Mutating a nanobody against a transposase HTH domain protein

The target is a transposase IS30-like HTH domain-containing protein from a marine sediment metagenome.

Target sequence: MCHKEKNFLEMKVIIKSEIDEENVNEYINRYLKSRYLKKEDLKRREHTKQKEDLIQQLKKRSNLSKRKIAILIGVNRETVRKASKEPSP

Starting nanobody, numbered sequentially rather than by an antibody scheme: QVQLQESGGGSVQPGGSLTLSCAASGYDPFPDYTGWFRQAPGKENEGVAAIRRRDGSTTYADSVKGRFTISRDNAKDTVYLRMNSLKPEDTAIYYCASFVVFRSGRILVAYWGQGTQVTVSS

Modelled complex:
Amino acid sequence: MCHKEKNFLEMKVIIKSEIDEENVNEYINRYLKSRYLKKEDLKRREHTKQKEDLIQQLKKRSNLSKRKIAILIGVNRETVRKASKEPSP
Amino acid sequence: QVQLQESGGGSVQPGGSLTLSCAASGYDPFPDYTGWFRQAPGKENEGVAAIRRRDGSTTYADSVKGRFTISRDNAKDTVYLRMNSLKPEDTAIYYCASFVVFRSGRILVAYWGQGTQVTVSS
């Protein structure tokens, strides 16, 4: 028997990004699934752009520290620091 | 990066109909839903209708069920909201949004449109 979806439209809409420790793993899993990736794929060179984008999204949309992001993604803290500075063309 | 552009807003008399369009440009596979939210003067933003990208399933707020229909044209990357039997209380700015829903039911909006005004008055 299929589970019933909640009517999420009756819930309060969150205008600001609020990723926290309770939902961050779900966010990461959804991000990776949408790109047909697994977490281990982020270690491959061909996925460096996806890894950097995920780090940027976590910095932009969450209240997590750079240290926590580094642990979650499996990179050093300097990599997390750098992800917010895209080269200008 | 995705931009959402609403169109089709306007003024109608009670009982009238309007169809809103939300055209997407750009691509981001992350959001799983496209839908409509509205904000009337002095009120909080509320959800109206949503359609899931993956399977096309639809969800409606109770206040619009039976009157509003959300649909999607995948070839045009456009989502529509057909609004029938409009009431004065449907008057609001309608925003298209692209978003994800967490298991808790919390909504995280990835992209907002700029909004289109719908006014229902005699």

Every structure and outcome here is a computed prediction, and none comes from a laboratory measurement.

Round 1. How would L108K, in the binder's CDR3, change the interaction with the target? Result: It is predicted to weaken it greatly. L108 rests against target S17, I19, Y27 and R61, whereas the lysine variant has no reliable pose. A charge probably suits this partly hydrophobic site poorly. The starting design remains the incumbent.

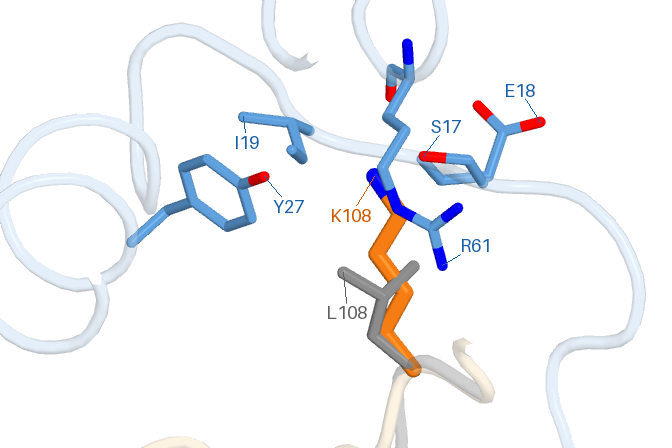
L108K overlaid on the earlier pose, with the old side chain gray, the new one orange and target residues, including I19, Y27 and R61, blue. Each close-up shows one of several predicted models, with close polar atoms joined by dashes; the description keeps to bonds found in a majority of the models.

Round 2. Is Y33F, in CDR1, enhancing, neutral or detrimental for affinity? Result: Neutral, by prediction, so it is not kept. Either ring meets target F8, suggesting that the hydroxyl adds little.

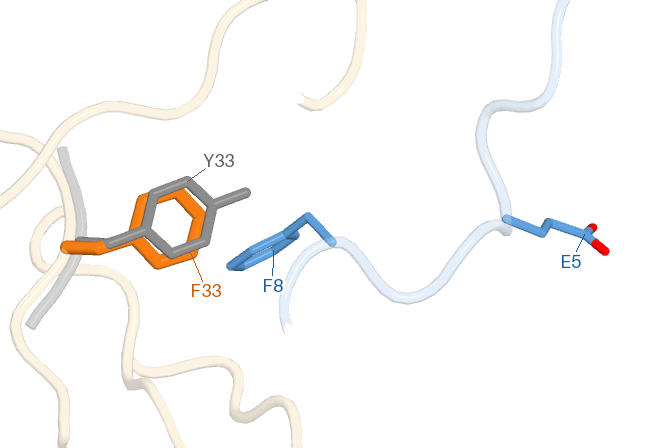
Y33F beside target E5 and F8.

Round 3. If we swap in A110Q, in CDR3, does the binder hold on any differently? Result: Yes, it is predicted to hold on better. Alanine only grazes target R61, while glutamine makes a backbone hydrogen bond to it, which may anchor this end of the loop. This variant becomes the incumbent.

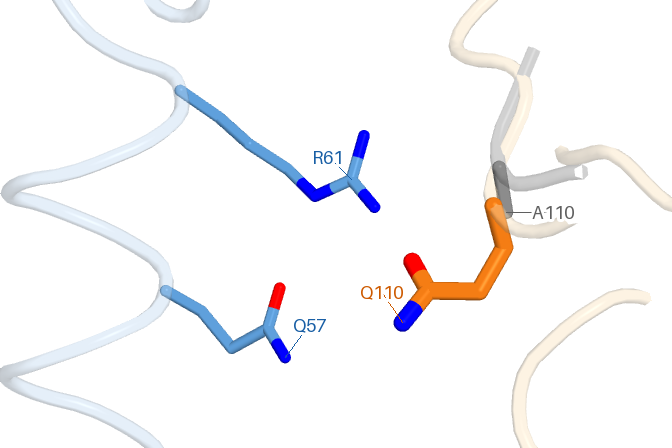
A110Q beside target Q57 and R61.

Round 4. Relative to the incumbent, would L108D be expected to raise or lower binding? Result: Lower it sharply, most likely. Leucine's packing around target I19 and Y27 gives way to an uncertain pose. Both charges have now fared badly, so the site seems to want hydrophobic bulk despite the nearby target R61.

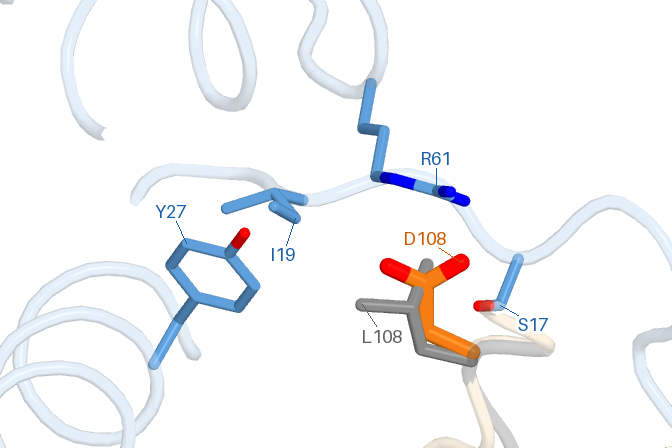
L108D overlaid on the earlier pose, near target I19, Y27 and R61.

Round 5. How would F30Y/D32Q, in CDR1, change the interaction? Result: It is predicted to weaken it greatly. In the incumbent, F30 lies against target Y27, R30 and Y31, and D32 forms a salt bridge with target R30. The variant cannot be placed reliably. The added hydroxyl, the lost charge or both could be responsible.

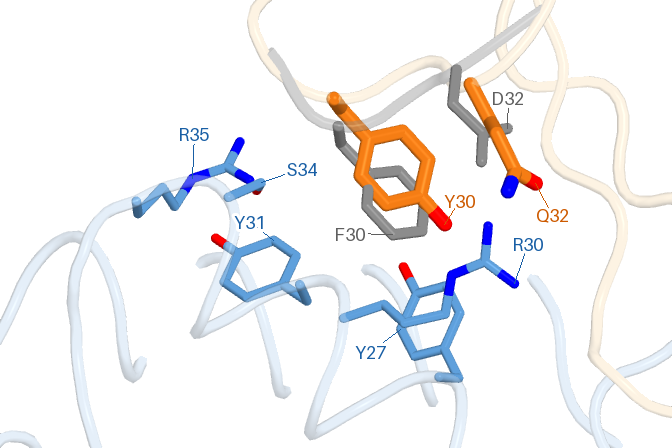
F30Y/D32Q overlaid on the earlier pose, near target Y27, R30 and Y31.

Round 6. Would you class F30I/L108P as enhancing, neutral or detrimental? Result: Strongly detrimental to predicted affinity. Both original side chains touch target Y27, and without them no convincing complex emerges. Proline may distort CDR3 and isoleucine may fit poorly, but this round cannot separate the two.

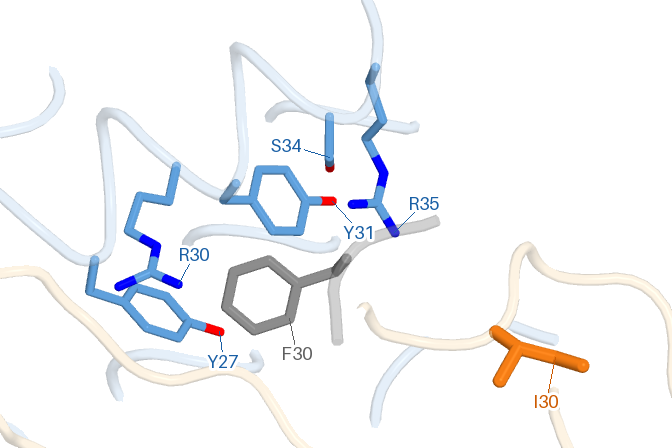
F30I overlaid on the earlier pose, near target Y27, R30 and Y31.

Round 7. With Y33F/V101N, does the binder hold on any differently? Result: Yes, its predicted hold loosens. Both positions still touch target F8, and 101, in CDR3, keeps its backbone hydrogen bond to target R30. Elsewhere, binder D62 loses its bond to target E10, and binder R103 its packing on target E26. Since Y33F alone was neutral, a polar asparagine beside the F8 ring is the likelier cause.

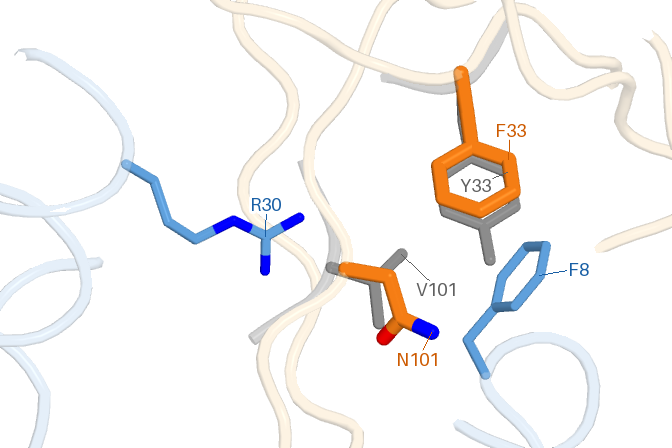
Y33F/V101N beside target F8 and R30.

Round 8. Would V100I/L108F, both in CDR3, be expected to raise or lower binding? Result: Raise it, most likely. F108 keeps target I19, Y27 and R61 and trades S17 for K16 and E18, while I100 brushes target Y27 as well as R30. Binder K65 gains a salt bridge to target E10, though a few other contacts lapse. Larger hydrophobic side chains may fill the interface better, but neither earns sole credit. The pair joins the incumbent.

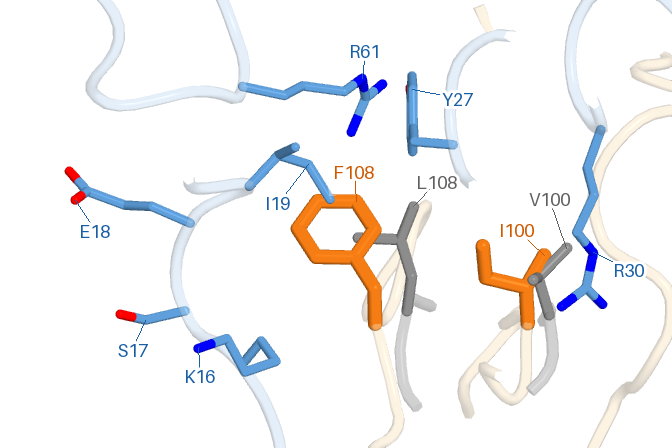
V100I/L108F among target K16, E18, I19, Y27, R30 and R61.

Round 9. How would F30I/R103H change the interaction? Result: It would be expected to weaken it. In CDR3, H103 keeps arginine's contacts with target E26 and adds a hydrogen bond. However, I30 loses target R30, binder D28 loses its salt bridge to target R35, and binder F102 leaves target I19 and Y27. These losses may outweigh the gains, though neither mutation is isolated.

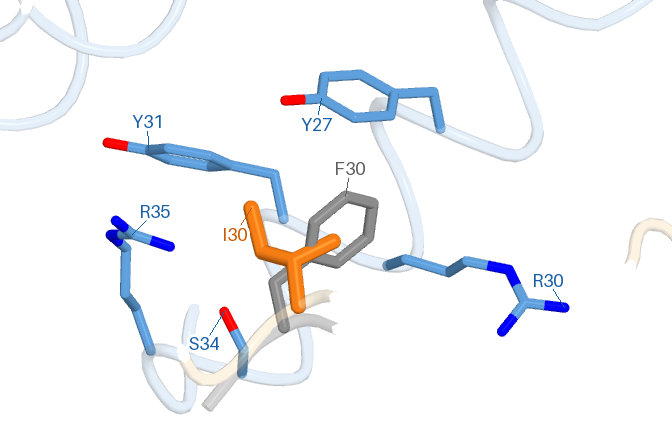
F30I beside target Y27, R30, Y31 and R35.

Round 10. Is T59A, in CDR2, enhancing, neutral or detrimental? Result: Neutral for predicted affinity, and threonine stays. Alanine still touches target N7 and L9, so the rest of the threonine side chain appears dispensable.

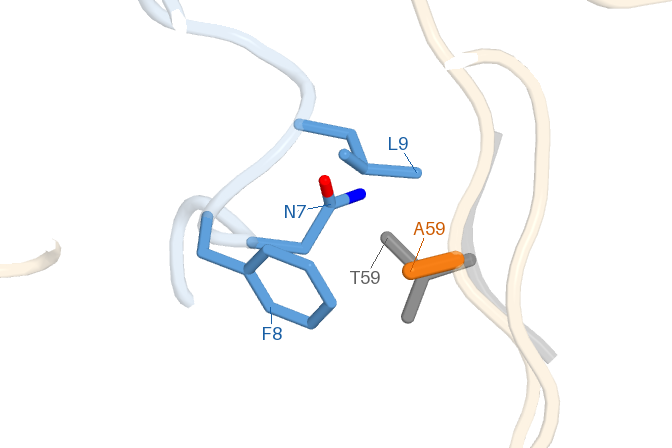
T59A beside target N7, F8 and L9.

Round 11. If we swap in R103N, does the hold change? Result: Not really; it is modelled as about the same, and arginine stays. Both residues lie against target E26 and make a backbone hydrogen bond to it, an arrangement that seems not to need a positive charge.

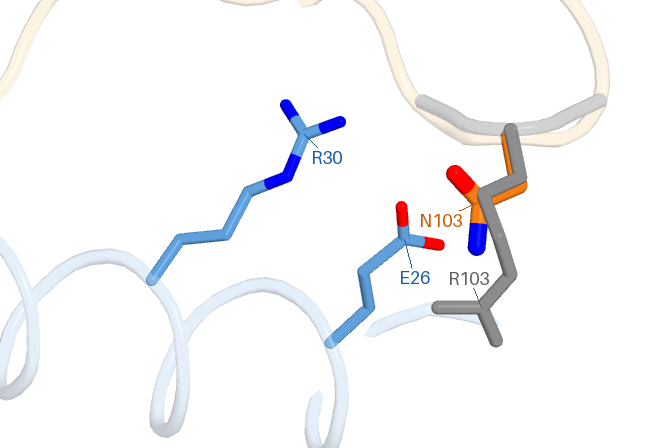
R103N beside target E26 and R30.

Round 12. Against the incumbent, would V101W be expected to raise or lower binding? Result: Lower it, most likely. Tryptophan keeps valine's contacts and also reaches target K6 and N7. Yet binder Y33 loses target F8, and binder T59 loses target N7 and L9, suggesting that the large ring crowds out its neighbours.

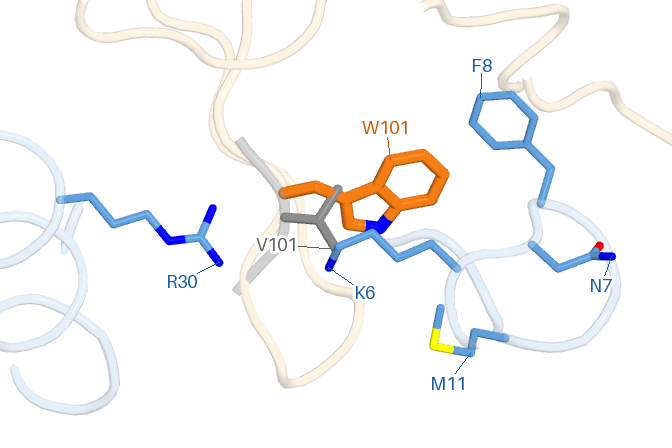
V101W among target K6, N7, F8 and R30.

Round 13. How would F30L/Q110N change the interaction? Result: It likely wouldn't, according to the prediction, so the incumbent stands. L30 retains phenylalanine's contacts with target Y27, R30 and Y31. The shorter N110 keeps its backbone bond to target R61 but gives up packing there, along with hydrogen bonds to target Y27 and Q57. The mutations may each be harmless, or their effects may cancel.

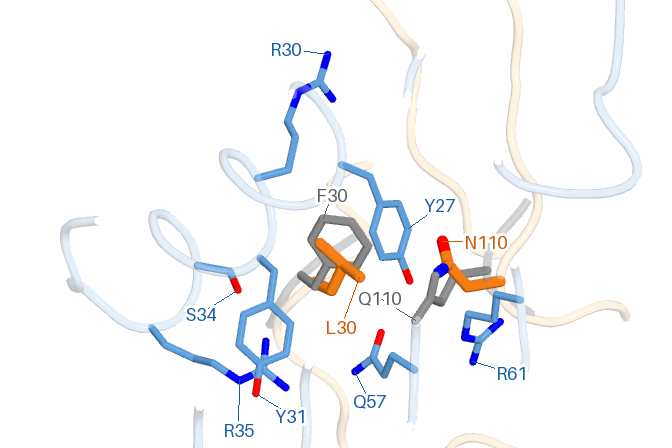
F30L/Q110N among target Y27, R30, Y31, Q57 and R61.

Round 14. Would you class V101L as enhancing, neutral or detrimental? Result: Neutral in modelled affinity, so valine stays. Leucine preserves the contacts with target F8 and R30 and adds E5, while binder T59 and Y60 lose target N7. A modestly larger aliphatic side chain seems tolerated.

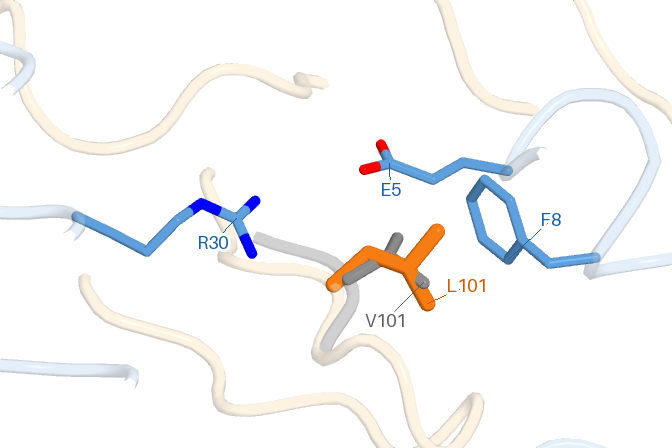
V101L beside target E5, F8 and R30.

Round 15. With P29Y in CDR1, does the binder hold on any differently? Result: Yes, its predicted hold is far weaker. Tyrosine presses against target S34 and R35, which proline only skims. But binder F30 shifts from target Y27 and R30 toward S34 and Y36, and binder D28 loses its salt bridge to target R35. Proline may keep the loop in a shape that serves both neighbours.

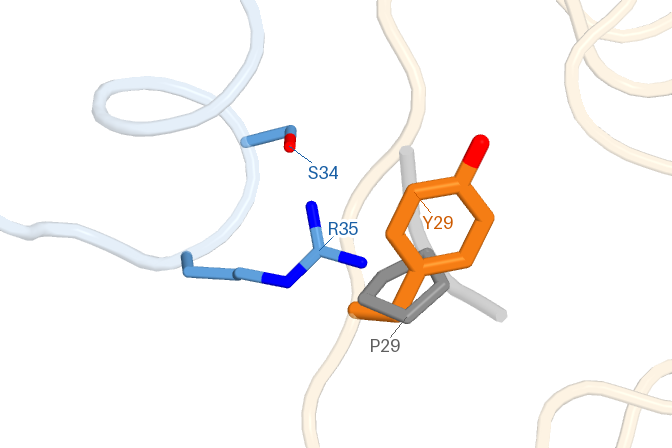
P29Y beside target S34 and R35.

Round 16. Would D28Y/A50Y, in CDR1 and CDR2, be expected to raise or lower binding? Result: Lower it greatly, most likely. Y28 forfeits the salt bridge to target R35 and finds no lasting partner. Y50 meets target F8 and L9 more fully than alanine, but binder Y33 loses F8 and binder K65 loses its salt bridge to target E10. Lost charge pairing and crowding are both plausible causes.

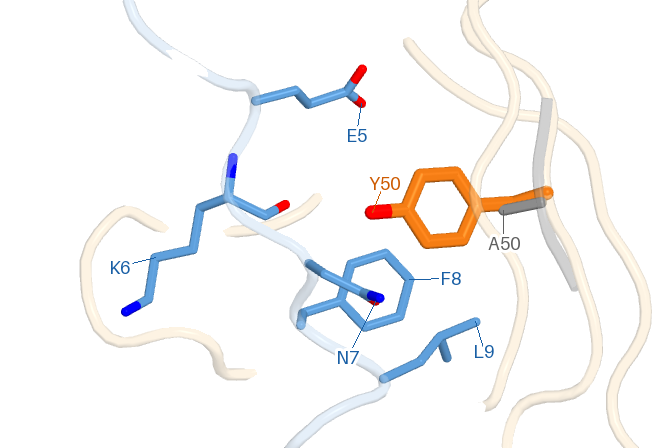
A50Y beside target N7, F8 and L9.

Round 17. How would F30L alone change the interaction? Result: It is predicted to strengthen it, and it enters the incumbent. Leucine touches the same target Y27, R30 and Y31, while binder I100 settles against Y27 and two contacts elsewhere lapse. These shifts do not clearly explain the gain. The comparison with round 13 does suggest that Q110N cancelled a benefit there.

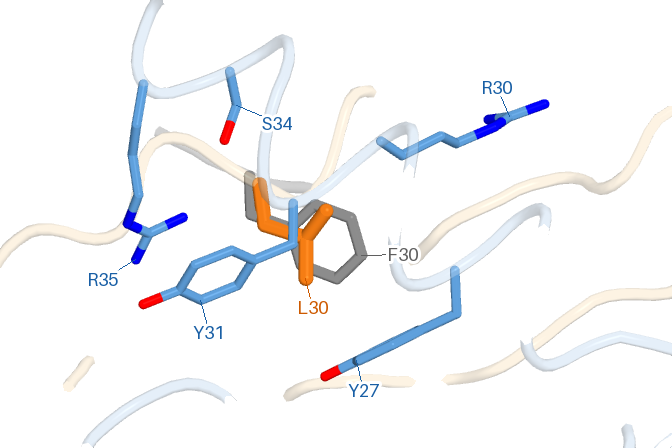
F30L beside target Y27, R30 and Y31.

Round 18. Is F102Q, in CDR3, enhancing, neutral or detrimental? Result: Strongly detrimental, by prediction. F102 spans target K16, I19, N23, E26 and Y27, and the glutamine variant finds no dependable pose. A flexible polar side chain probably cannot replace that broad hydrophobic face.

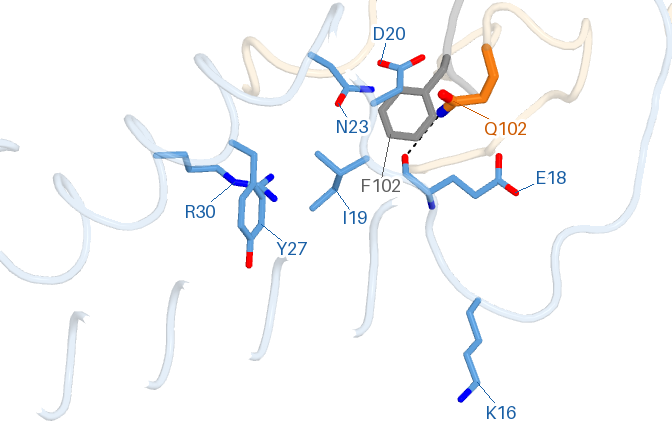
F102Q overlaid on the earlier pose, near target K16, I19, N23 and Y27.

Round 19. If we swap in V101A, does the hold change? Result: Yes, the binder is predicted to hold far less well. The backbone bond to target R30 survives, but packing on target F8 disappears, and binder Q110 loses its hydrogen bond to target Y27. Alanine appears too short to reach the F8 ring.

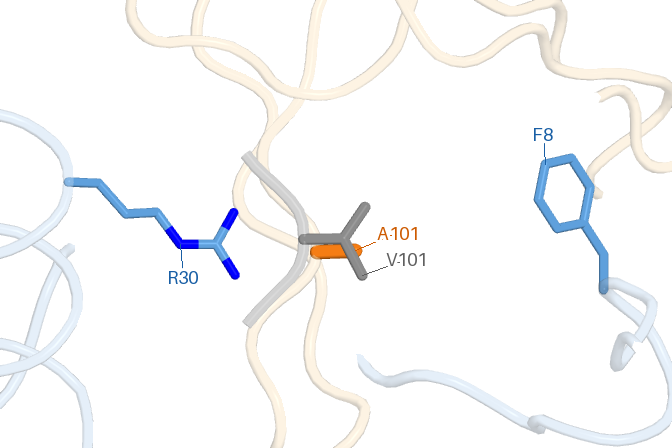
V101A beside target F8 and R30.

The best design is the incumbent from round 17. It carries F30L/V100I/L108F/A110Q and is predicted to bind far better than the starting nanobody.

Final sequence: QVQLQESGGGSVQPGGSLTLSCAASGYDPLPDYTGWFRQAPGKENEGVAAIRRRDGSTTYADSVKGRFTISRDNAKDTVYLRMNSLKPEDTAIYYCASFIVFRSGRIFVQYWGQGTQVTVSS

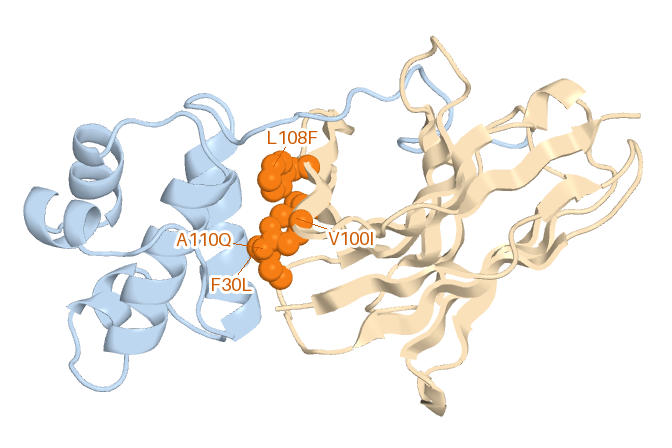
The final complex, with the target pale blue, the binder pale orange and the side chains that differ from the start as orange spheres.

So what does this target want from a binder? The predictions favor hydrophobic side chains gathered around target I19 and Y27. In the binder, that means phenylalanine at 102, leucine over phenylalanine at 30, and leucine or phenylalanine at 108, with F108 and I100 favored as a pair. Against target F8, binder position 101 does best with a medium aliphatic residue, valine or leucine.

Polar contacts surround this core. The predictions favor binder Q110, long enough to reach target Y27 and Q57 while bonding to R61. They also support keeping binder P29 and, less certainly, the acidic D28 and D32, which can pair with target R35 and R30. Binder positions 59 and 103 look more forgiving, accepting alanine and asparagine respectively.

The changes to avoid in the binder are charge at 108, glutamine at 102, tyrosine at 29, and tiny, very bulky or probably polar residues at 101. A bigger side chain can add contacts of its own and still lower predicted binding, so check what its neighbours lose.